# Shaping a minibinder interface, one candidate at a time

The target is the anaerobic ribonucleoside-triphosphate reductase-activating protein from a Bacillota bacterium.

Target sequence: MQVRLAGVKQESVTDGAGLRSVVYFQGCPHHCPGCHNPESHDPQAGYLCETGELLELLCNNQLIDGITLSGGEPLAQPDAALYLARAAKARGKSVWIYTGFTLEQVLQDDIKKSVLAYTDVLVDGTFVLAERDLSLPYRGSRNQRLLTRADWQA

Starting binder sequence: NNEEMYRMTLRQLKRKIKMLIKEYYEVEKSKSKNKKYKLKAIKKRIKVMKELYEEAKQMLEEVIKANQ

All structures and binding outcomes here are computer predictions, not measurements.

## The first helix beside target Leu19 and Leu63

Is a gain, a loss or no change in binding predicted from mutating binder leucine 13 to alanine and lysine 16 to arginine?

A large loss, so the starting design remains the running best. Binder Leu13 rests against target Val13 and Leu19. Binder Lys16 lies along target Leu19 and Leu63, hydrogen-bonds to the Leu63 backbone and forms a salt bridge with Asp65. The candidate cannot be placed reliably on the target. Alanine removes hydrophobic surface, while arginine keeps the charge but changes its geometry, and either could be responsible.

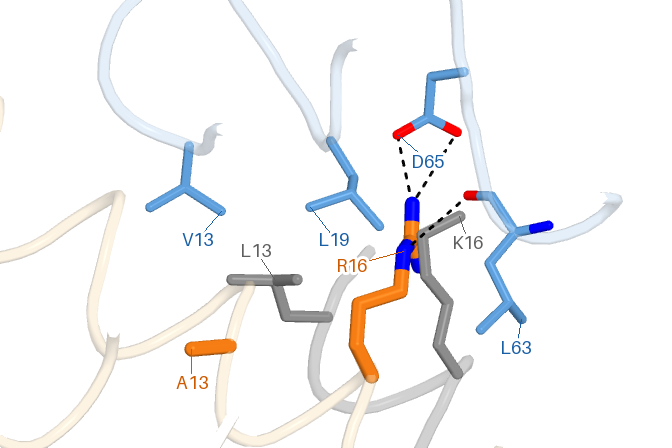
Binder leucine 13 to alanine and lysine 16 to arginine, with old side chains gray, new ones orange, and target Val13, Leu19, Leu63 and Asp65 blue. These views use one predicted model apiece and draw its polar contacts as dashes; some don't hold up in repeat predictions, and the text doesn't count them.

Which label fits the predicted effect of binder leucine 20 to serine: beneficial, detrimental or neutral?

Strongly detrimental, and leucine stays. Binder Leu20 only grazes target Leu63, yet the candidate yields no trustworthy complex. So slight a contact does not explain the result. Serine favors helices less than leucine does, so the damage may be to the binder's own fold.

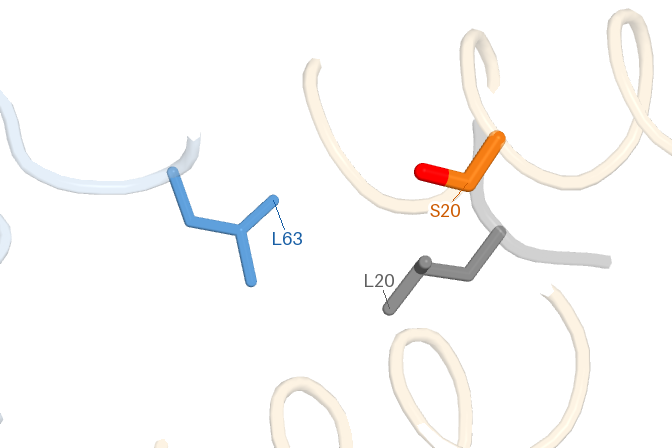
Binder leucine 20 to serine, beside target Leu63.

## The binder's amino end and target Pro137 and Tyr138

Is binder tyrosine 6 to arginine predicted to be deleterious to binding?

No, it is about neutral, and the running best stands. Binder Tyr6 sits against target Pro137 and Tyr138, whereas arginine keeps only Tyr138. Binder Met5 also loses target Leu146, and binder Thr9 loses target Val13. Arginine's long aliphatic stem may partly stand in for the ring.

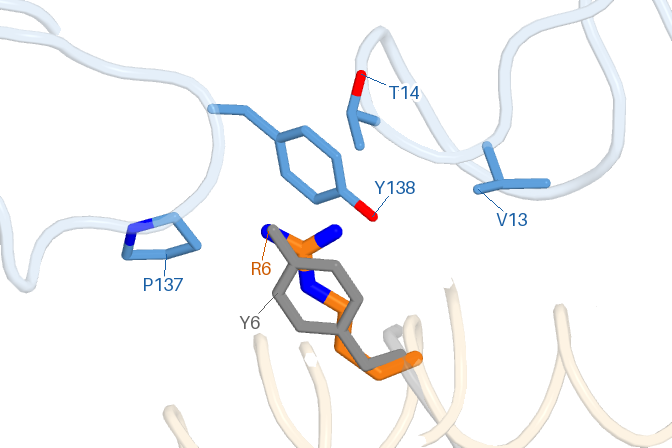
Binder tyrosine 6 to arginine, with target Val13, Thr14, Pro137 and Tyr138.

True or false: would binder asparagine 2 to threonine boost predicted affinity?

True, predicted affinity goes up, and this candidate becomes the running best. Binder Asn2 touches only target Pro137, while threonine reaches Tyr138 too, and binder Met5 picks up target Ala17. Threonine's methyl group plausibly suits the proline and tyrosine rings better than a polar amide does.

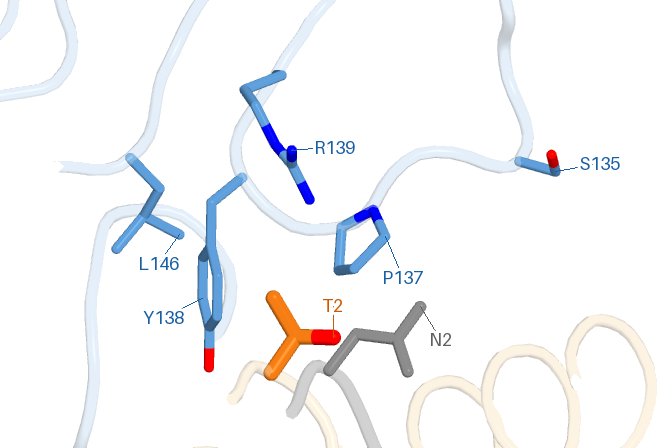
Binder asparagine 2 to threonine, near target Ser135, Pro137, Tyr138, Arg139 and Leu146.

## Around target Leu63 and Asp65

Can binder lysine 16 to valine be regarded as beneficial for modelled engagement of the target?

No, it makes little difference, and lysine stays. Valine keeps contact with target Leu63 but gives up Leu19, the backbone hydrogen bond and the Asp65 salt bridge. Binder Ala56 also leaves target Val13. Neighbors may compensate: binder Gln12 now hydrogen-bonds to the target Leu63 backbone, binder Met19 meets the same leucine, and binder Met8 meets target Asp65.

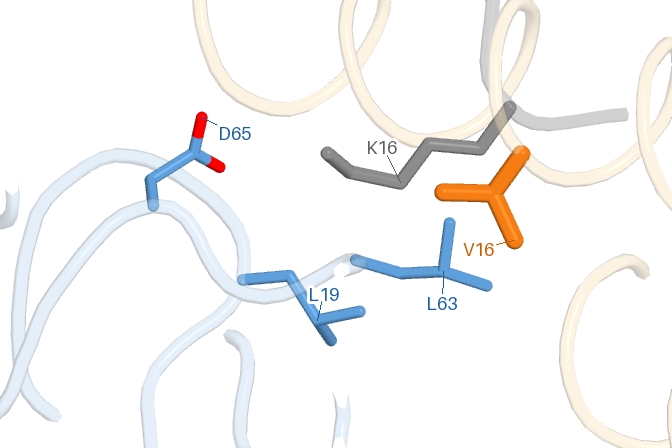
Binder lysine 16 to valine, with target Leu19, Leu63 and Asp65.

Does binder lysine 16 to leucine bring a predicted gain, a loss or no change?

A loss, and it is not kept. Leucine lacks lysine's polar bonds and only brushes target Glu11, Leu19 and Leu63. Binder Gln12 and Met8 again gain contacts, but binder Thr2, Thr9 and Met49 lose their packing against target Tyr138, Gly18 and Leu19, respectively. Since valine removes the charge at no evident cost, the likelier problem is that leucine's shape shifts how the binder sits.

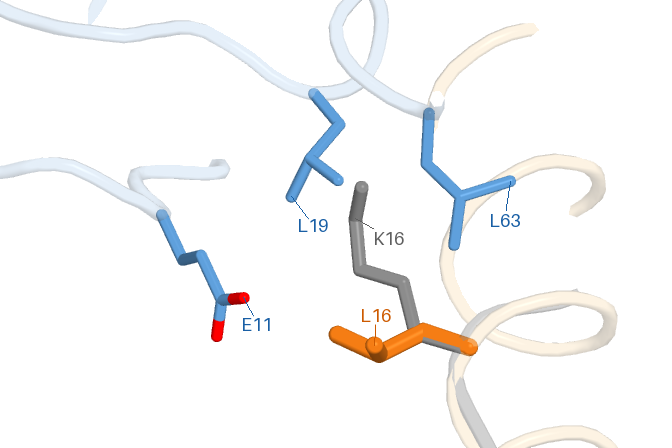
Binder lysine 16 to leucine, with the old binder laid onto the new pose beside target Glu11, Leu19 and Leu63.

## The target's strands and neighboring loops

Is binder methionine 5 to phenylalanine best labelled beneficial, detrimental or neutral for predicted binding?

Beneficial, and it joins the running best. Binder Met5 nestles among target Ala17, Trp96, Tyr138 and Leu146. Phenylalanine keeps them all and adds Val121, though binder Ala56 loses target Val13. A larger, rigid ring probably fills this hydrophobic, partly aromatic site more completely.

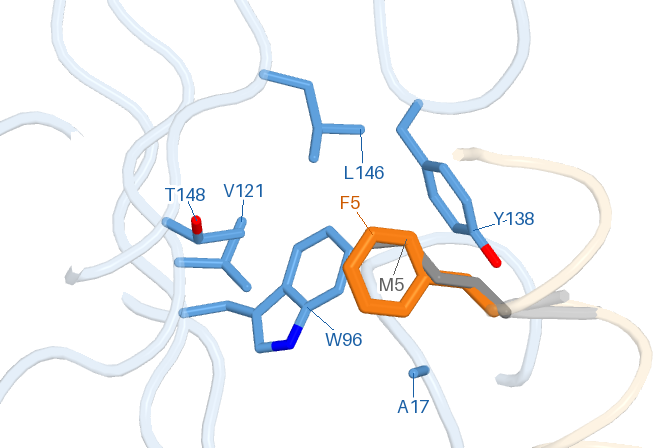
Binder methionine 5 to phenylalanine, among target Ala17, Trp96, Val121, Tyr138, Leu146 and Thr148.

Is binder leucine 52 to phenylalanine expected to be deleterious to binding?

No, it is predicted to be advantageous and is carried forward. On the second helix, binder Leu52 contacts only target Val13, whereas phenylalanine spans Glu11, Val13 and Leu19. The broader side chain appears to cover surface that leucine cannot reach.

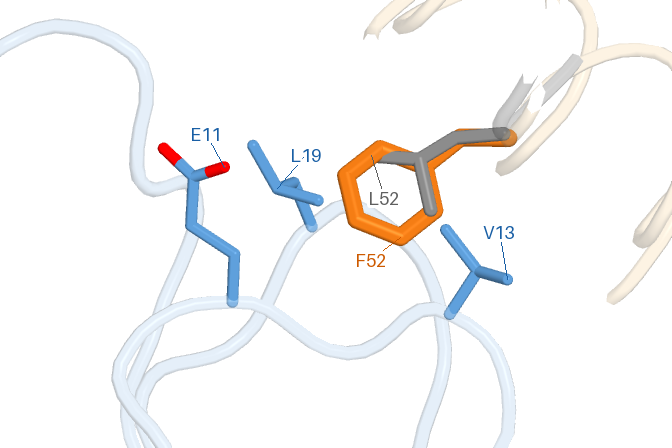
Binder leucine 52 to phenylalanine, with target Glu11, Val13 and Leu19.

True or false: would binder methionine 19 to phenylalanine raise computed affinity?

False; computed affinity stays about level, and methionine remains. Binder Met19 skims target Leu63, and the ring merely skims Gln62 and Leu63, while binder Met49 loses its contact with target Leu63. At the rim of the interface, extra bulk presumably finds little to bury.

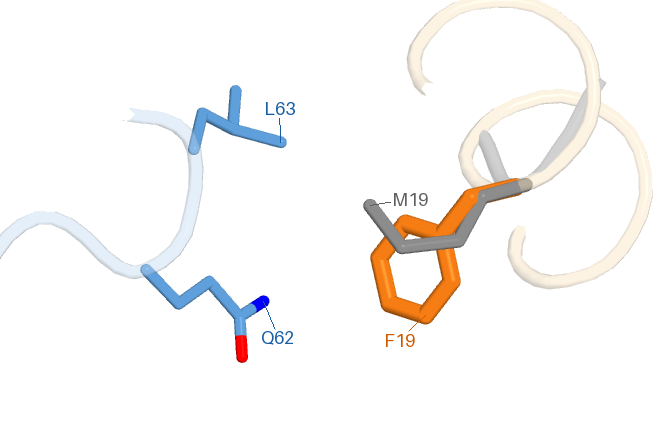
Binder methionine 19 to phenylalanine, beside target Gln62 and Leu63.

## Across the face of both helices

Can binder arginine 45 to methionine, together with valine 63 to tryptophan, be regarded as beneficial for predicted binding?

No, the pair is highly detrimental and is dropped. In the running best, binder Arg45 forms a salt bridge with target Glu11, and binder Val63 leans on target Pro137. No dependable binding arrangement emerges for the candidate. Methionine cannot supply the charge and tryptophan may be too large, but this candidate cannot separate those effects.

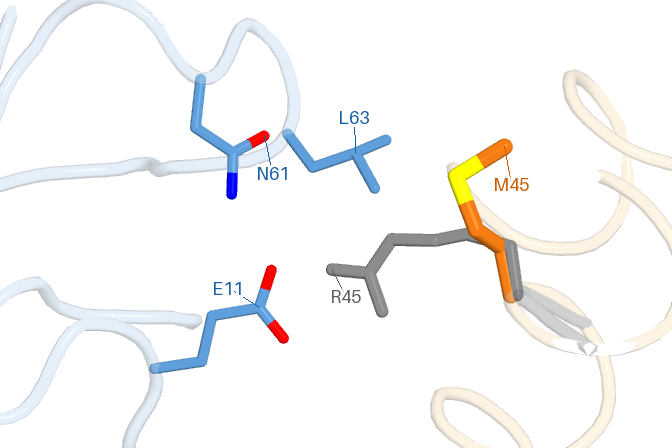
Binder arginine 45 to methionine, with the candidate laid onto the earlier design's pose near target Glu11, Asn61 and Leu63.

Should a gain, a loss or no change be expected from binder phenylalanine 5 to tyrosine plus lysine 16 to tyrosine?

A large predicted loss, and neither mutation is kept. The candidate's position on the target is uncertain, so only the old contacts offer clues. Binder Tyr5 would bring a hydroxyl into the nonpolar site by target Trp96 and Val121. Binder Tyr16 would set a bulky ring where lysine reaches target Leu63 and Asp65. Either or both could be at fault.

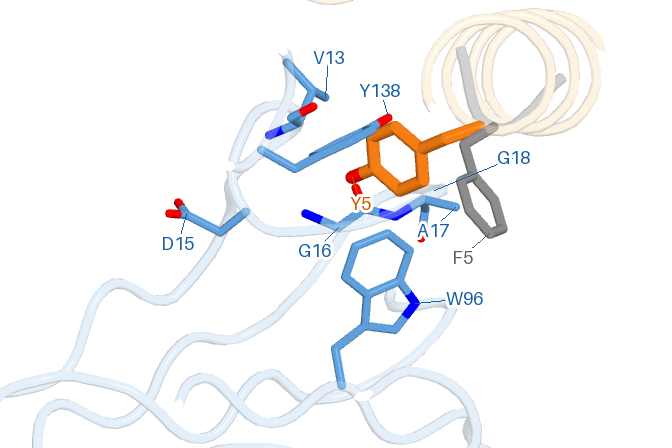
Binder phenylalanine 5 to tyrosine, with the candidate laid onto the earlier design's pose near target Ala17, Gly18, Trp96 and Tyr138.

## The second helix and target Glu11, Leu19 and Leu63

Which describes binder methionine 49 to arginine in the predictions: beneficial, detrimental or neutral?

Detrimental by a wide margin, so methionine stays. Binder Met49 lies against target Leu19 and Leu63, and with arginine there the binder finds no convincing placement. The likely reason is the cost of burying a charge against leucines, which offer it no polar partner.

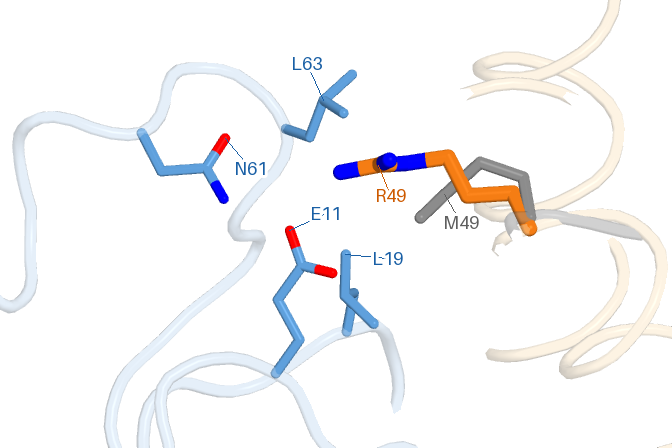
Binder methionine 49 to arginine, with the candidate laid onto the earlier design's pose near target Glu11, Leu19, Asn61 and Leu63.

Is binder arginine 45 to phenylalanine deleterious to modelled binding?

Yes, severely, and the running best is unchanged. Phenylalanine cannot form the salt bridge with target Glu11, and no reliable complex results. This time the mutation stands alone, which suggests that the charge pair matters. Its removal may also account for the earlier result with methionine at this position.

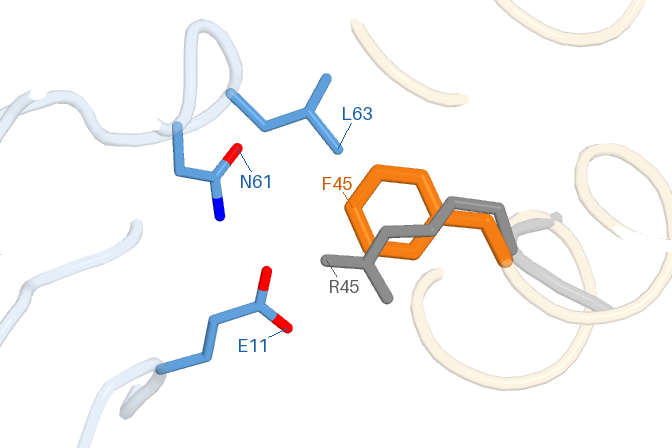
Binder arginine 45 to phenylalanine, with the candidate laid onto the earlier design's pose near target Glu11, Asn61 and Leu63.

## The target loops at Gly18, Asp65 and Pro137

True or false: would binder methionine 8 to tyrosine, with glutamine 12 to serine, boost predicted affinity?

True, predicted affinity rises, and both enter the running best. Binder Met8 touches target Ala17, and tyrosine extends that contact to Gly18. Binder Gln12 simply rests against target Asp65, whereas serine hydrogen-bonds to it. A flat ring may suit these small loop residues, and a short hydroxyl side chain may suit the carboxylate, but neither mutation can be credited alone.

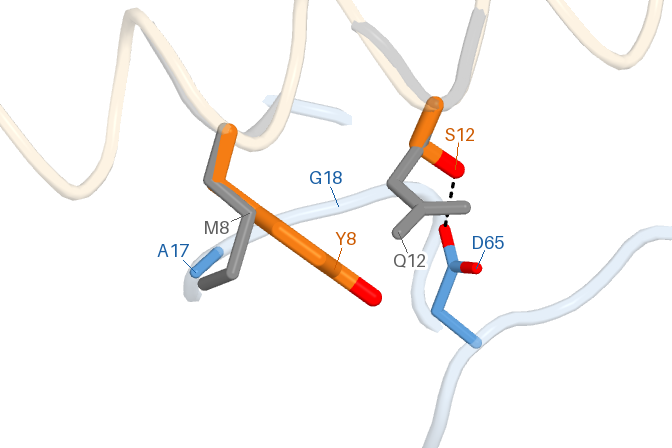
Binder methionine 8 to tyrosine and glutamine 12 to serine, with target Ala17, Gly18 and Asp65.

Can binder tyrosine 6 to phenylalanine be counted as beneficial for predicted engagement of the target?

No, it is essentially inconsequential and is not adopted. Both rings sit against target Pro137 and Tyr138, which suggests that the hydroxyl contributes little here.

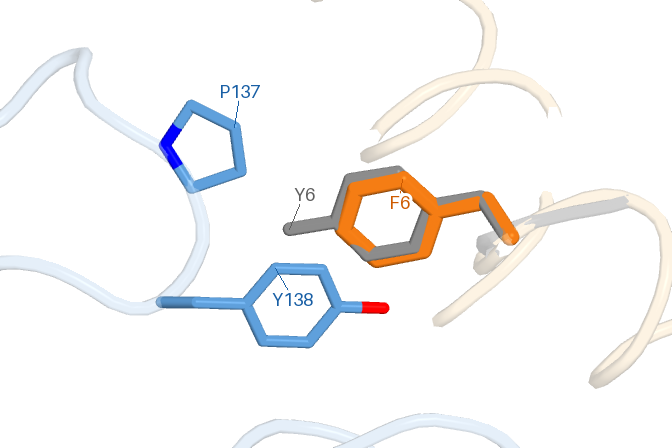
Binder tyrosine 6 to phenylalanine, beside target Pro137 and Tyr138.

Is the computed result of binder leucine 13 to tyrosine plus methionine 59 to asparagine a gain, a loss or no change?

A large loss, and both are discarded. Binder Leu13 now only grazes target Val13, while tyrosine presses on Gly18 and Leu19 and hydrogen-bonds to the Gly18 backbone. Binder Tyr8 gains a hydrogen bond, and binder Arg15 a salt bridge, to target Asp65. However, binder Met59 rests on target Thr14, and asparagine holds no lasting contact. Binder Thr2, Tyr8 and Thr9 also lose packing against target Tyr138, Gly18 and Val13, respectively. The new polar bonds apparently do not repay the lost packing, though the blame cannot be assigned to one mutation.

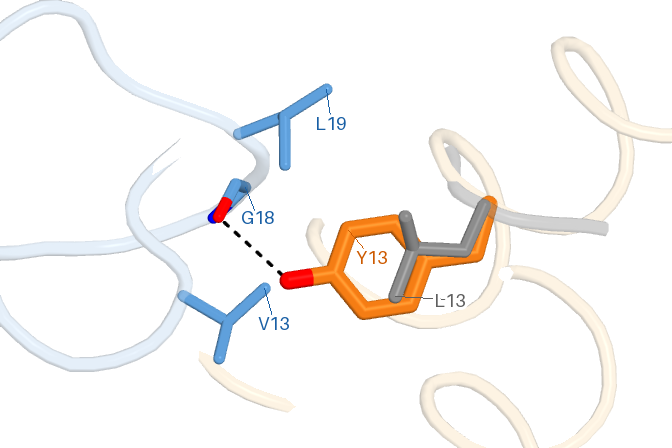
Binder leucine 13 to tyrosine, with target Val13, Gly18 and Leu19.

Which label suits the predicted effect of binder tyrosine 6 to leucine with valine 63 to histidine: beneficial, detrimental or neutral?

Beneficial, and both are carried forward. Binder Leu6 meets target Pro137 and Tyr138 just as tyrosine does, and binder His63 takes over valine's contact with target Pro137. Binder Phe5 loses target Leu146. These contacts do not explain the gain, which could come from either mutation or both.

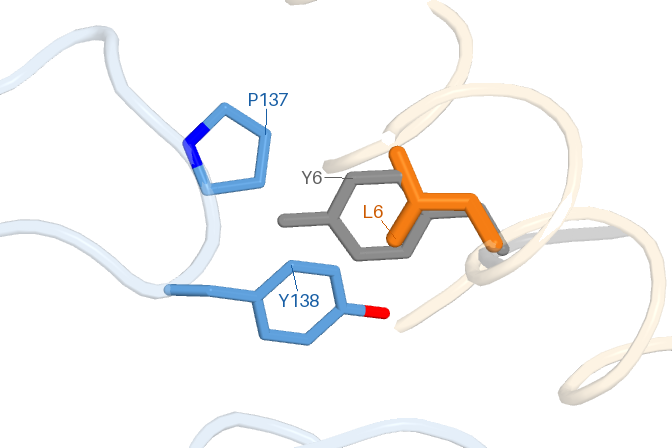
Binder tyrosine 6 to leucine, beside target Pro137 and Tyr138.

## The whole interface

This last candidate is the best overall and is predicted to bind far better than the start. It carries asparagine 2 to threonine, methionine 5 to phenylalanine, tyrosine 6 to leucine, methionine 8 to tyrosine, glutamine 12 to serine, leucine 52 to phenylalanine and valine 63 to histidine.

Final binder sequence: NTEEFLRYTLRSLKRKIKMLIKEYYEVEKSKSKNKKYKLKAIKKRIKVMKEFYEEAKQMLEEHIKANQ

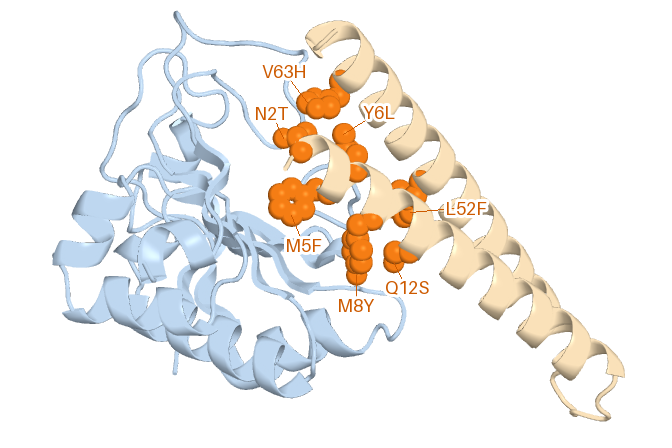
The final complex, with the target pale blue, the binder pale orange and the side chains that differ from the start as orange spheres.

The predictions favor hydrophobic anchors on both binder helices: phenylalanine at position 5 against target Trp96, Val121 and Tyr138, phenylalanine at 52 over target Val13 and Leu19, and methionine at 49 against target Leu19 and Leu63. Around target Pro137, they favor binder Thr2 and the pairing of binder Leu6 with His63, although position 6 accepts varied side chains.

Among polar contacts, they most clearly favor keeping binder Arg45 opposite target Glu11. In the final model, target Asp65 takes hydrogen bonds from binder Tyr8 and Ser12 and salt bridges from binder Arg15 and Lys16, while binder Thr9 hydrogen-bonds to the target Gly18 backbone. Binder position 16 tolerates valine but fares worse with leucine.

The predictions disfavor arginine at binder position 49, a hydrophobic replacement at 45 and serine at 20, even though that last position hardly meets the target. Alanine or tyrosine at binder position 13, tyrosine at 5, arginine or tyrosine at 16, asparagine at 59 and tryptophan at 63 are suspect, but each appears only in a pair. Overall, the predictions favor added bulk where it extends existing packing and leaves the neighboring anchors and the target Glu11 salt bridge in place.